# Changing a nanobody's loops against a plasmid maintenance protein

The target is a plasmid maintenance system killer family protein from Enterobacteriaceae.

Target sequence: MIHSFEEKNLEQLFTSGKSQSGLPTDITNSLKRALNELHAAGSEADLIRLKSRNYEKIHHTRLRERERAGDMSSIRVSSKYRLLFTWANGGANRVKLTAHAHA

Starting nanobody, numbered sequentially along its chain: EVQLQASGGGLVQAGGSLRLSCAASGSSYYVVLMAWYRQSPGKERELVAKSIIGITEVADSVKGRFTISNDAAKNTVDLQMNSLKPEDTAVYYCNAEVVTYYGGTYIYSDVWGQGTQVTVSS

The two are predicted to dock like this:
Amino acid sequence: MIHSFEEKNLEQLFTSGKSQSGLPTDITNSLKRALNELHAAGSEADLIRLKSRNYEKIHHTRLRERERAGDMSSIRVSSKYRLLFTWANGGANRVKLTAHAHA
Amino acid sequence: EVQLQASGGGLVQAGGSLRLSCAASGSSYYVVLMAWYRQSPGKERELVAKSIIGITEVADSVKGRFTISNDAAKNTVDLQMNSLKPEDTAVYYCNAEVVTYYGGTYIYSDVWGQGTQVTVSS
């Protein structure tokens, strides 16, 4: 279950199903599907079983803010994008979208 | 490792404009957010603007005057500063929160660029 979003446009996509300004339009359907699968998950084990989502734990070396402490998790949306979140209290918290980049 | 390079600072008269650029380079990484901070002598470093995919936010003190934007072609995050005031004088720092792959695992970390001086004369 999704408990919270970091980004308002991502929350609006999830609640309304309508495209939002600033989100990548080429992944709208995959992003909506990934959000629905994240919301349907009762545990991280459910996410791990979604092999196409490539669930990964993310470890912290340093945090910018203390309320963001603790390990994060991610699932794949596409080759360029992943959802990041913290799993706590039976759900995904502070869900955000990230883009892959390289030099 | 990810490195950030800030540029575009300088001396400008009140009412003028400057554009700061933050270029990101390094091995393959995911960007969580990019931000601009500033620090004046004797004050704490303060957030000026931040950019997450699809959302930008600016501090109340610069709202309507500063705009943050991404340039995907140059892999930069820019801060457009208009209607500059003497109180905007500070060292400006760009910052990124990133996820990198290192030693078989994904690492969430905080990266800072060098500061660039902005001086606004009356």
């Amino acid at each position: 279950m999704i408990h919270s979003f970091e980004e308002k446009n991502l929350e609006q996509l999830f609640t309304s199903g309508k495209s939002q300004s600033g989100l990548p339009t080429d992944i709208t359907n995959s992003l909506k599907r990934a959000l629905n699968e994240l919301h349907a998950a009762g545990s991280e084990a459910d996410l791990i079983r979604l092999k196409s989502r490539n669930y990964e734990k993310i470890h912290h070396t340093r945090l910018r803010e203390r309320e963001r402490a603790g390990d994060m998790s991610s699932i794949r949306v596409s080759s360029k994008y992943r959802l990041l979140f913290t799993w706590a209290n039976g759900g995904a918290n502070r869900v955000k979208l990230t883009a892959h980049a390289h030099a | 490792e990810v490195q950030l390079q800030a540029s575009g600072g300088g001396l400008v008269q009140a009412g003028g404009s400057l554009r700061l650029s933050c270029a990101a380079s390094g091995s393959s990484y995911y960007v969580v957010l990019m931000a601009w901070y500033r620090q004046s002598p004797g004050k704490e470093r303060e957030l000026v603007a931040k950019s997450i995919i699809g959302i930008t936010e600016v501090a109340d003190s610069v709202k309507g005057r500063f705009t943050i934007s991404n340039d995907a072609a140059k892999n930069t995050v820019d801060l457009q500063m208009n209607s500059l005031k003497p109180e905007d004088t500070a060292v400006y720092y760009c910052n990124a929160e990133v996820v990198t792959y290192y030693g078989g695992t994904y690492i969430y970390s905080d990266v800072w660029g060098q500061g660039t001086q902005v001086t606004v004369s009356s």

All structures and outcomes here are computed predictions, untested by experiment.

## Tyr29Phe, Leu33Ile and Tyr106Phe

The starting binder has no reliable placement on the target, so its contacts are unknown. What comes of Tyr29Phe and Leu33Ile in its CDR1 loop, with Tyr106Phe in CDR3?

Prediction: A loss. The placement stays uncertain, leaving no contacts to explain why, and the start remains the running best.

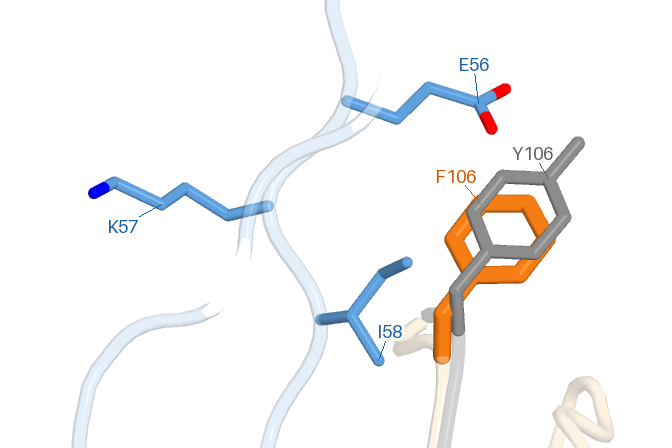
Tyr106Phe near target Glu56, Lys57 and Ile58, with the old side chain gray, the new one orange and target residues blue. Only one of the repeated predictions is pictured each time, with dashes for its possible hydrogen bonds; the description keeps to bonds found in a majority of the models.

## Gly54Leu and Ile55Leu

Neither of these CDR2 positions has a known partner. What do Gly54Leu and Ile55Leu do?

Prediction: The pair is beneficial and gives a new running best with a defined pose. Leu54 rests against target Gly22, sharing a backbone hydrogen bond, while Leu55 grazes target Glu7, Asn9 and Gly22. Replacing a flexible glycine may steady the loop, though neither change is isolated.

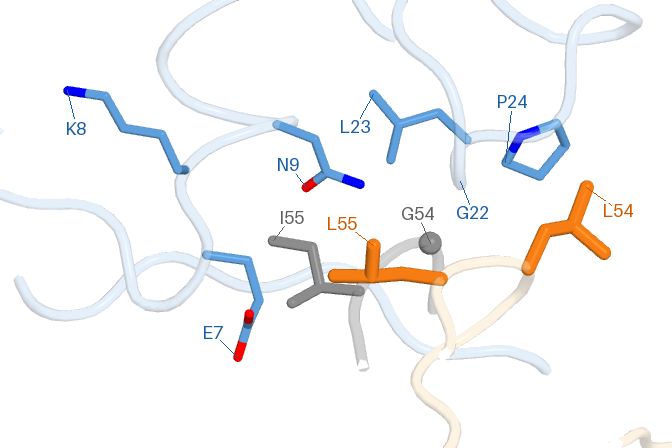
Gly54Leu and Ile55Leu near target Glu7, Asn9 and Gly22.

## Leu55Ser and Tyr108Phe

Binder Leu55 makes only glancing contacts, whereas Tyr108 in CDR3 lies against target His60 and Met72 and pairs its backbone with target His59 and Thr61. How do Leu55Ser and Tyr108Phe fare?

Prediction: A large loss, and the pose becomes uncertain. Either the smaller side chain at 55 or the missing hydroxyl at 108 could be responsible.

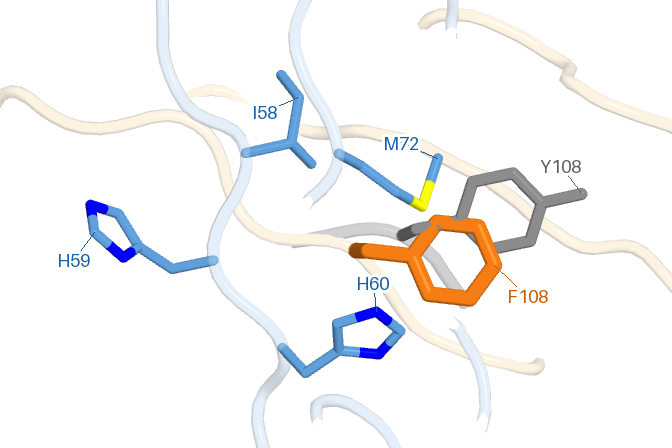
Tyr108Phe beside target His59, His60 and Met72.

## Tyr29Phe and Val99Ile

Binder Tyr29 meets target Ala101 through packing and a backbone hydrogen bond, and Val99 in CDR3 touches target Ile58. What follows from Tyr29Phe with Val99Ile?

Prediction: The pair is expected to impair binding. Both changes are chemically conservative, yet the binder loses its defined placement.

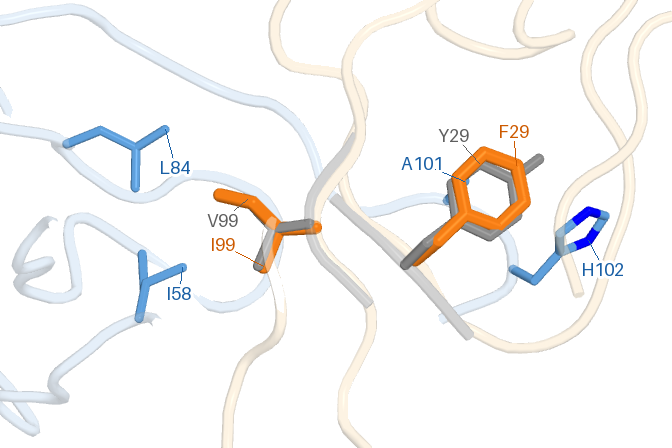
Tyr29Phe and Val99Ile with target Ile58, Leu84 and Ala101.

## Val32Pro and Ile107Tyr

Val32 in CDR1 sits against target Thr98, and Ile107 in CDR3 against target Thr61. What happens with Val32Pro and Ile107Tyr?

Prediction: Strongly deleterious, with no dependable pose. Proline may distort the CDR1 backbone, or tyrosine may be too bulky at 107.

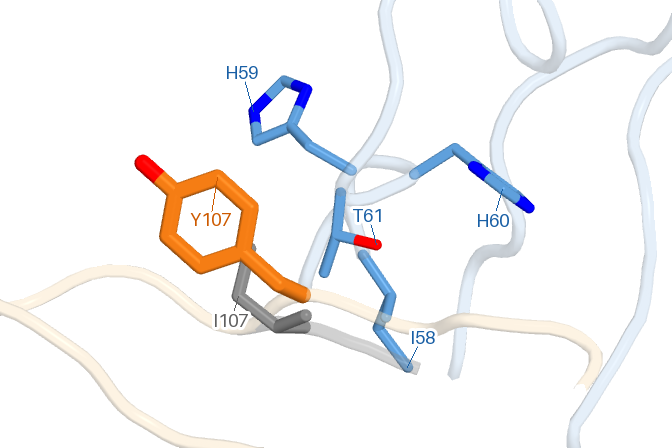
Ile107Tyr near target His59, His60 and Thr61.

## Tyr29Phe

Binder Tyr29 bonds to target Ala101 through its backbone. What does Tyr29Phe, which removes just the side-chain hydroxyl, do alone?

Prediction: A large loss, leaving the placement unresolved. The hydroxyl appears to matter, although the earlier contacts do not show why.

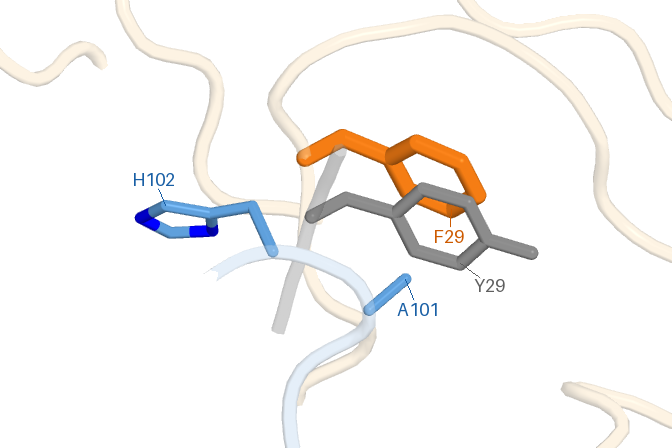
Tyr29Phe beside target Ala101 and His102.

## Gly26Ala and Asp110Leu

Gly26 in CDR1 brushes target Ala103, while Asp110 in CDR3 has no consistent partner. How does the binder respond to Gly26Ala and Asp110Leu?

Prediction: The changes are deleterious, and no clear pose emerges. Reduced flexibility at 26 or lost charge at 110 might unsettle the loops.

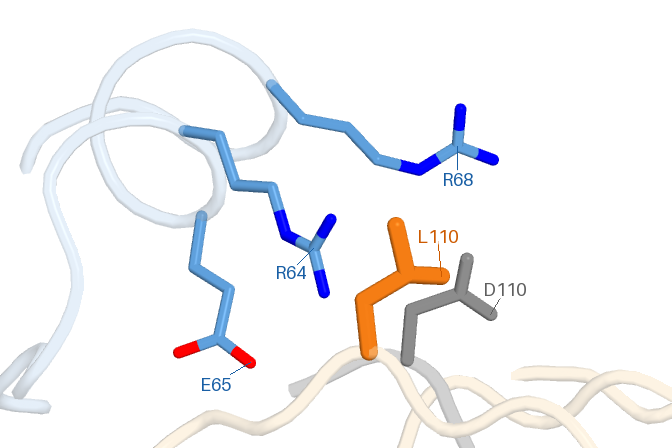
Asp110Leu near target Arg64, Glu65 and Arg68.

## Leu55Ser and Tyr106Phe

Binder Leu55 skims target Glu7, Asn9 and Gly22. Binder Tyr106 leans on target Glu56 and Ile58 and pairs its backbone with target His59. What do Leu55Ser and Tyr106Phe bring?

Prediction: A gain, and both enter the running best. Phe106 keeps the same contacts, suggesting its hydroxyl is dispensable here, and Ser55 lightly touches target Glu7 and Asn9. Neighboring Leu54 leaves target Gly22 for those same two residues, hydrogen bonding to Asn9, while binder Ile53 releases target Pro24. This reseating of CDR2 may explain the gain.

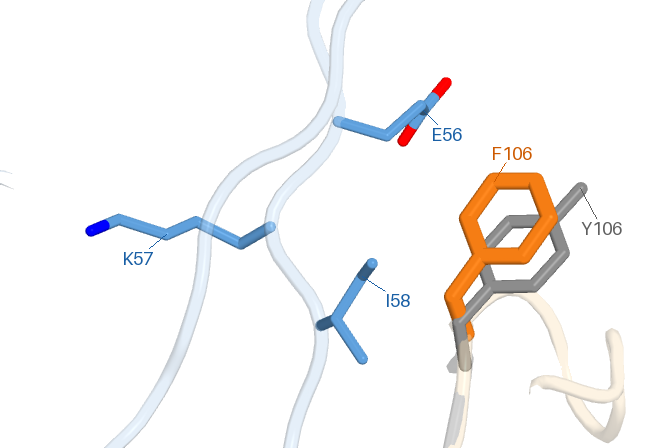
Tyr106Phe against target Glu56, Lys57 and Ile58.

## Tyr30His, Ser109Thr and Asp110Pro

Tyr30 in CDR1 nestles among target Arg82, Thr98, Ala99 and His100. Binder Ser109 and Asp110 just reach target Thr61 and Leu63, respectively. What is the effect of Tyr30His, Ser109Thr and Asp110Pro?

Prediction: The trio is expected to impair binding severely, and the pose is unreliable. Histidine may fill the tyrosine's space poorly, or proline may strain CDR3.

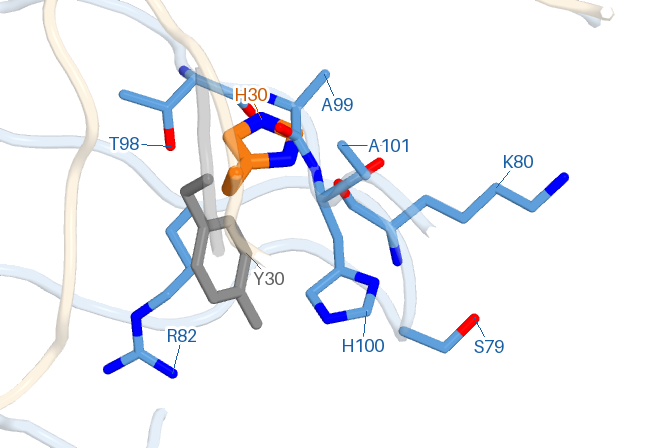
Tyr30His, overlaid on the earlier pose, among target Arg82, Thr98, Ala99 and His100.

## Tyr29Asn, Tyr108Ser and Ser109Asn

Binder Tyr29 contacts target Ala101, binder Tyr108 lies against target His60, Met72 and Leu84, and binder Ser109 grazes target Thr61. Where do Tyr29Asn, Tyr108Ser and Ser109Asn lead?

Prediction: To a large loss and an uncertain placement. Trading two aromatic rings for small polar groups probably removes useful packing surface.

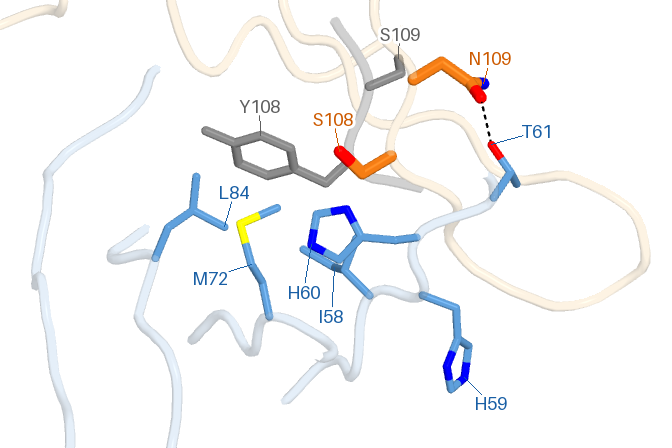
Tyr108Ser and Ser109Asn near target His60, Thr61, Met72 and Leu84.

## Tyr29Phe with Ser55 and Phe106 in place

Binder Tyr29 still rests on target Ala101. How does Tyr29Phe behave in the current running best?

Prediction: It is deleterious, though this time the pose holds. Phe29 keeps the same contacts, binder Ile107 gains packing with target Thr61, and binder Asp110 forms a salt bridge with target Arg62. These contacts do not explain the loss.

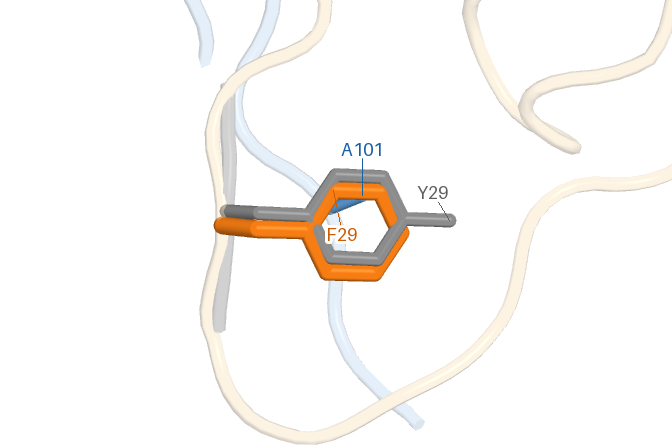
Tyr29Phe next to target Ala101.

## Gly26Asn and Tyr108Trp

Binder Gly26 scarcely reaches target Ala103, while binder Tyr108 sits among target His60, Met72 and Leu84. What results from enlarging both, with Gly26Asn and Tyr108Trp?

Prediction: A large loss, without a trustworthy pose. Tryptophan may overfill its site, but the change at 26 could also contribute.

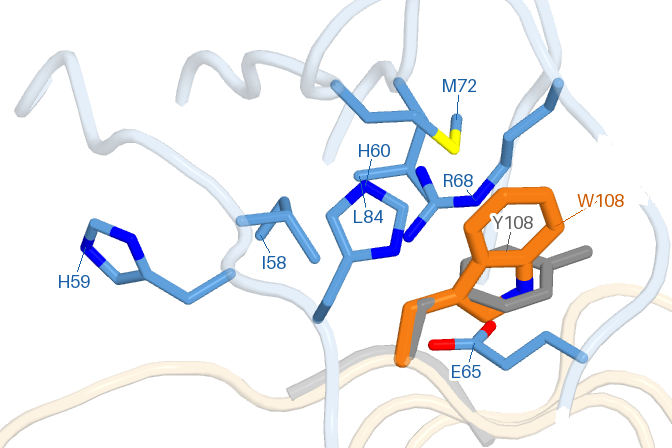
Tyr108Trp among target His60, Glu65, Arg68 and Met72.

## Leu54Phe, Ser55Pro and Tyr108Asn

Binder Leu54 contacts target Glu7, Asn9, Leu10, Leu23 and Leu97, with binder Ser55 brushing the first two. Binder Tyr108 occupies its site by target Met72. What about Leu54Phe, Ser55Pro and Tyr108Asn?

Prediction: The combination is strongly deleterious, and the binder cannot be placed reliably. It may disturb CDR2's shape and CDR3's packing at once.

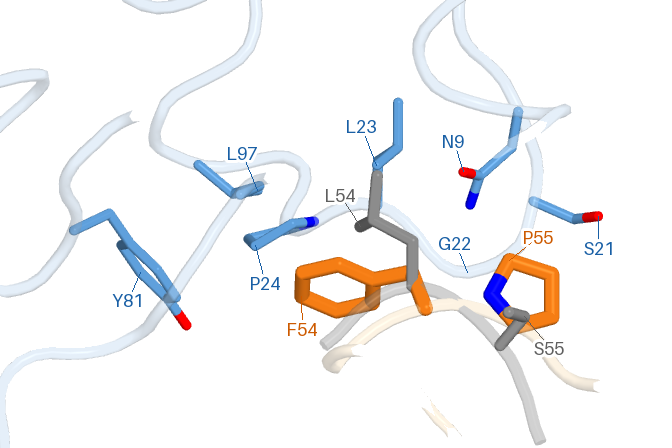
Leu54Phe and Ser55Pro near target Asn9, Leu23 and Leu97.

## Ser28Asn, Tyr29Phe and Tyr108Phe

Ser28 in CDR1 hydrogen bonds to target His100, while binder Tyr29 and Tyr108 lie by target Ala101 and His60, respectively. What do Ser28Asn, Tyr29Phe and Tyr108Phe do together?

Prediction: They bring a large loss and an unresolved pose. Tyr29Phe is unfavorable alone, so the other two changes' share is unclear.

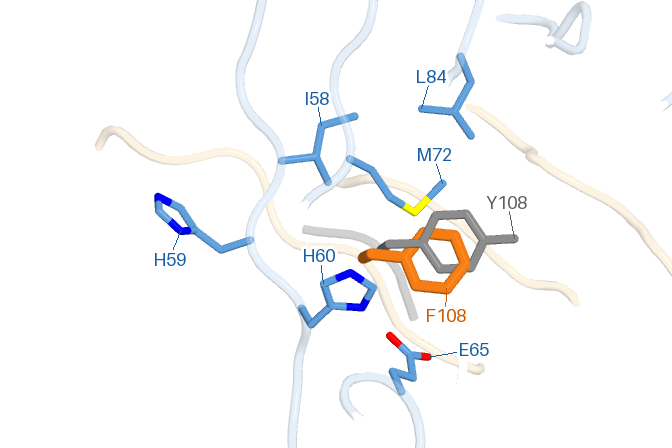
Tyr108Phe near target His60, Met72 and Leu84.

## Ile52Phe

Ile52 in CDR2 touches target Glu7. What happens when Ile52Phe puts a ring there?

Prediction: A large gain, making this the running best. Phe52 spans target Glu6 and Glu7. Binder Ser55 gains hydrogen bonds to target Glu7 and the backbone of target Lys8 and Asn9, while binder Leu54 gives up packing against Glu7 and Asn9. The broad ring plausibly covers the glutamates' nonpolar carbons and positions the loop for those bonds.

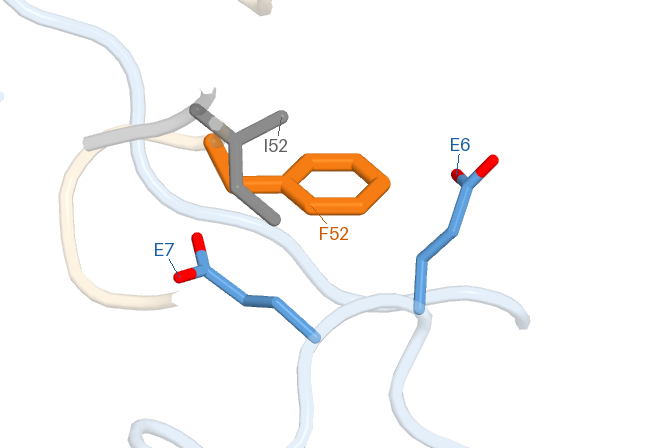
Ile52Phe beside target Glu6 and Glu7.

## Ile53Leu

Ile53 in CDR2 fits against target Tyr81, Leu97, Thr98 and Ala99. Does moving its branch point with Ile53Leu matter?

Prediction: The change is expected to impair binding greatly. Leu53 keeps those partners and gains a backbone hydrogen bond to target Glu7, while binder Ser55 loses its own. Isoleucine's branching close to the backbone may hold the loop in a better shape.

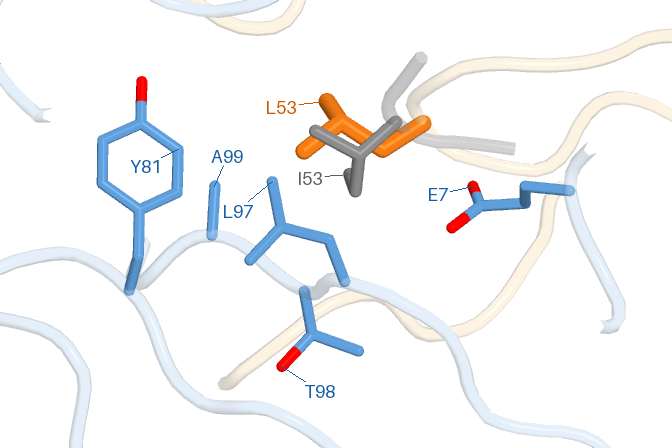
Ile53Leu with target Glu7, Tyr81, Leu97, Thr98 and Ala99.

## Val31Ile

Val31 in CDR1 pairs its backbone with target Ala99. What does the extra carbon of Val31Ile do?

Prediction: It is neutral, so the running best stands. Ile31 keeps that pairing, adds a backbone hydrogen bond to target Thr98 and touches target Ala101. Binder Val32 loses its packing against Thr98, perhaps offsetting the additions.

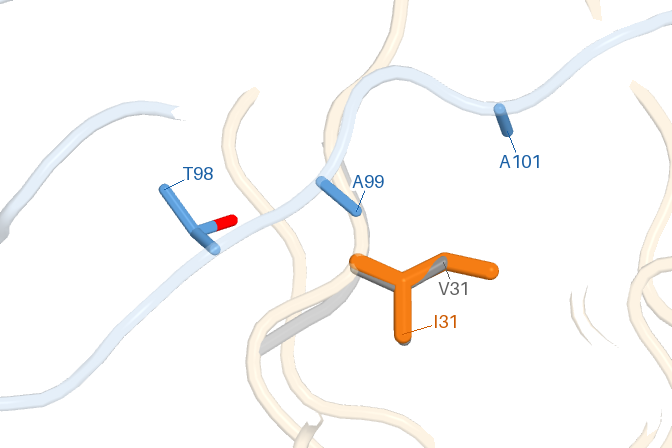
Val31Ile alongside target Thr98, Ala99 and Ala101.

## Val31Met, Val99Ile and Thr105Arg

Binder Val31 bonds to target Ala99, and in CDR3, Val99 and Thr105 touch target Ile58 and His59, respectively. How do Val31Met, Val99Ile and Thr105Arg fare?

Prediction: They are expected to improve binding, and all three are carried forward. Met31 adds a backbone hydrogen bond to target Thr98, Ile99 reaches target Leu84 as well as Ile58, and Arg105 stays on target His59. Binder Tyr108 trades target Leu84 for Ala69, and binder Asp110 settles against target Glu65 and Arg68. Fuller hydrophobic packing may help, but no single change can take the credit.

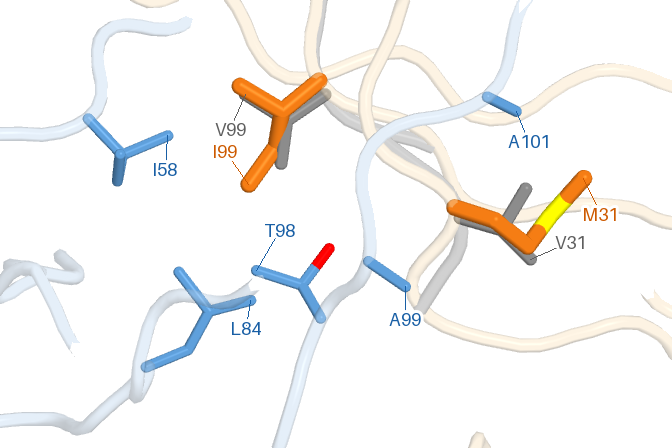
Val31Met and Val99Ile with target Ile58, Leu84, Thr98 and Ala99.

## Ser28Thr and Ser55Asn

Binder Ser28 hydrogen bonds to target His100, and binder Ser55 to target Glu7, Lys8 and Asn9. What comes of Ser28Thr and Ser55Asn?

Prediction: A loss. Thr28 rests on target Ala101 without the His100 bond, and Asn55 touches target Asn9 but bonds only to Lys8. The small serines probably place their hydrogen bonding groups better.

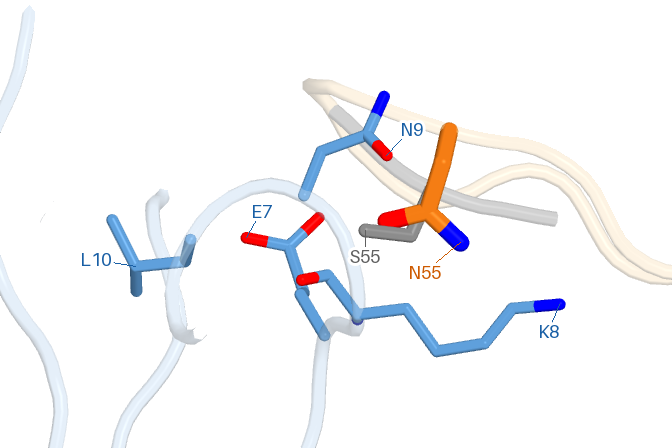
Ser55Asn near target Glu7, Lys8 and Asn9.

## The final design

The best candidate carries Val31Met, Ile52Phe, Gly54Leu, Ile55Ser, Val99Ile, Thr105Arg and Tyr106Phe. It shows a large predicted gain over the start, with a confidently modelled interface.

Final sequence: EVQLQASGGGLVQAGGSLRLSCAASGSSYYMVLMAWYRQSPGKERELVAKSFILSTEVADSVKGRFTISNDAAKNTVDLQMNSLKPEDTAVYYCNAEVITYYGGRFIYSDVWGQGTQVTVSS

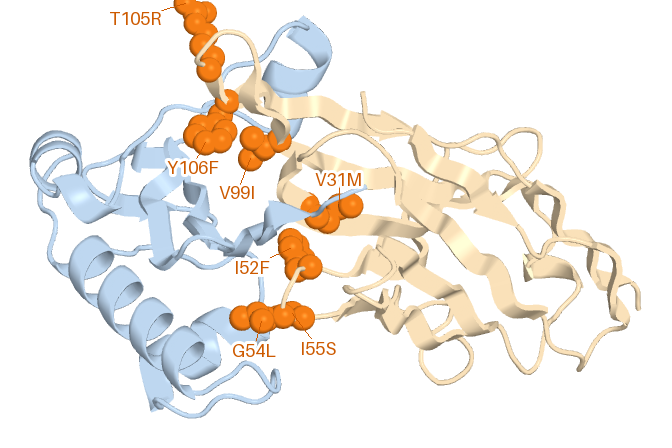
The final complex, with the target pale blue, the binder pale orange and side chains that differ from the start as orange spheres.

## What this target wants from a binder

In CDR2, the predictions favor aromatic Phe52 against target Glu6 and Glu7, the only gain traced to a single change. Beside it they favor isoleucine at 53, a leucine at 54 reaching target Leu23 and Leu97, and a small serine at 55 bonding to target Glu7 through Asn9.

In CDR1, they favor backbone pairing from binder positions 29 and 31 to target Ala101 and Ala99, with serine at 28 and tyrosines at 29 and 30. Position 31 accepts several nonpolar side chains.

In CDR3, the favored design sets hydrophobic Ile99 and Phe106 against target Ile58, and Tyr108 against target His60 and Met72. The binder's acidic Glu97 and Asp110 form salt bridges with target Arg68, which also hydrogen bonds to binder Asn95 and framework Tyr37.

The predictions argue against Tyr29Phe and Ile53Leu, however conservative they look. Every candidate that introduces a proline or replaces binder Tyr108 also shows a large predicted loss, although those changes always come with others.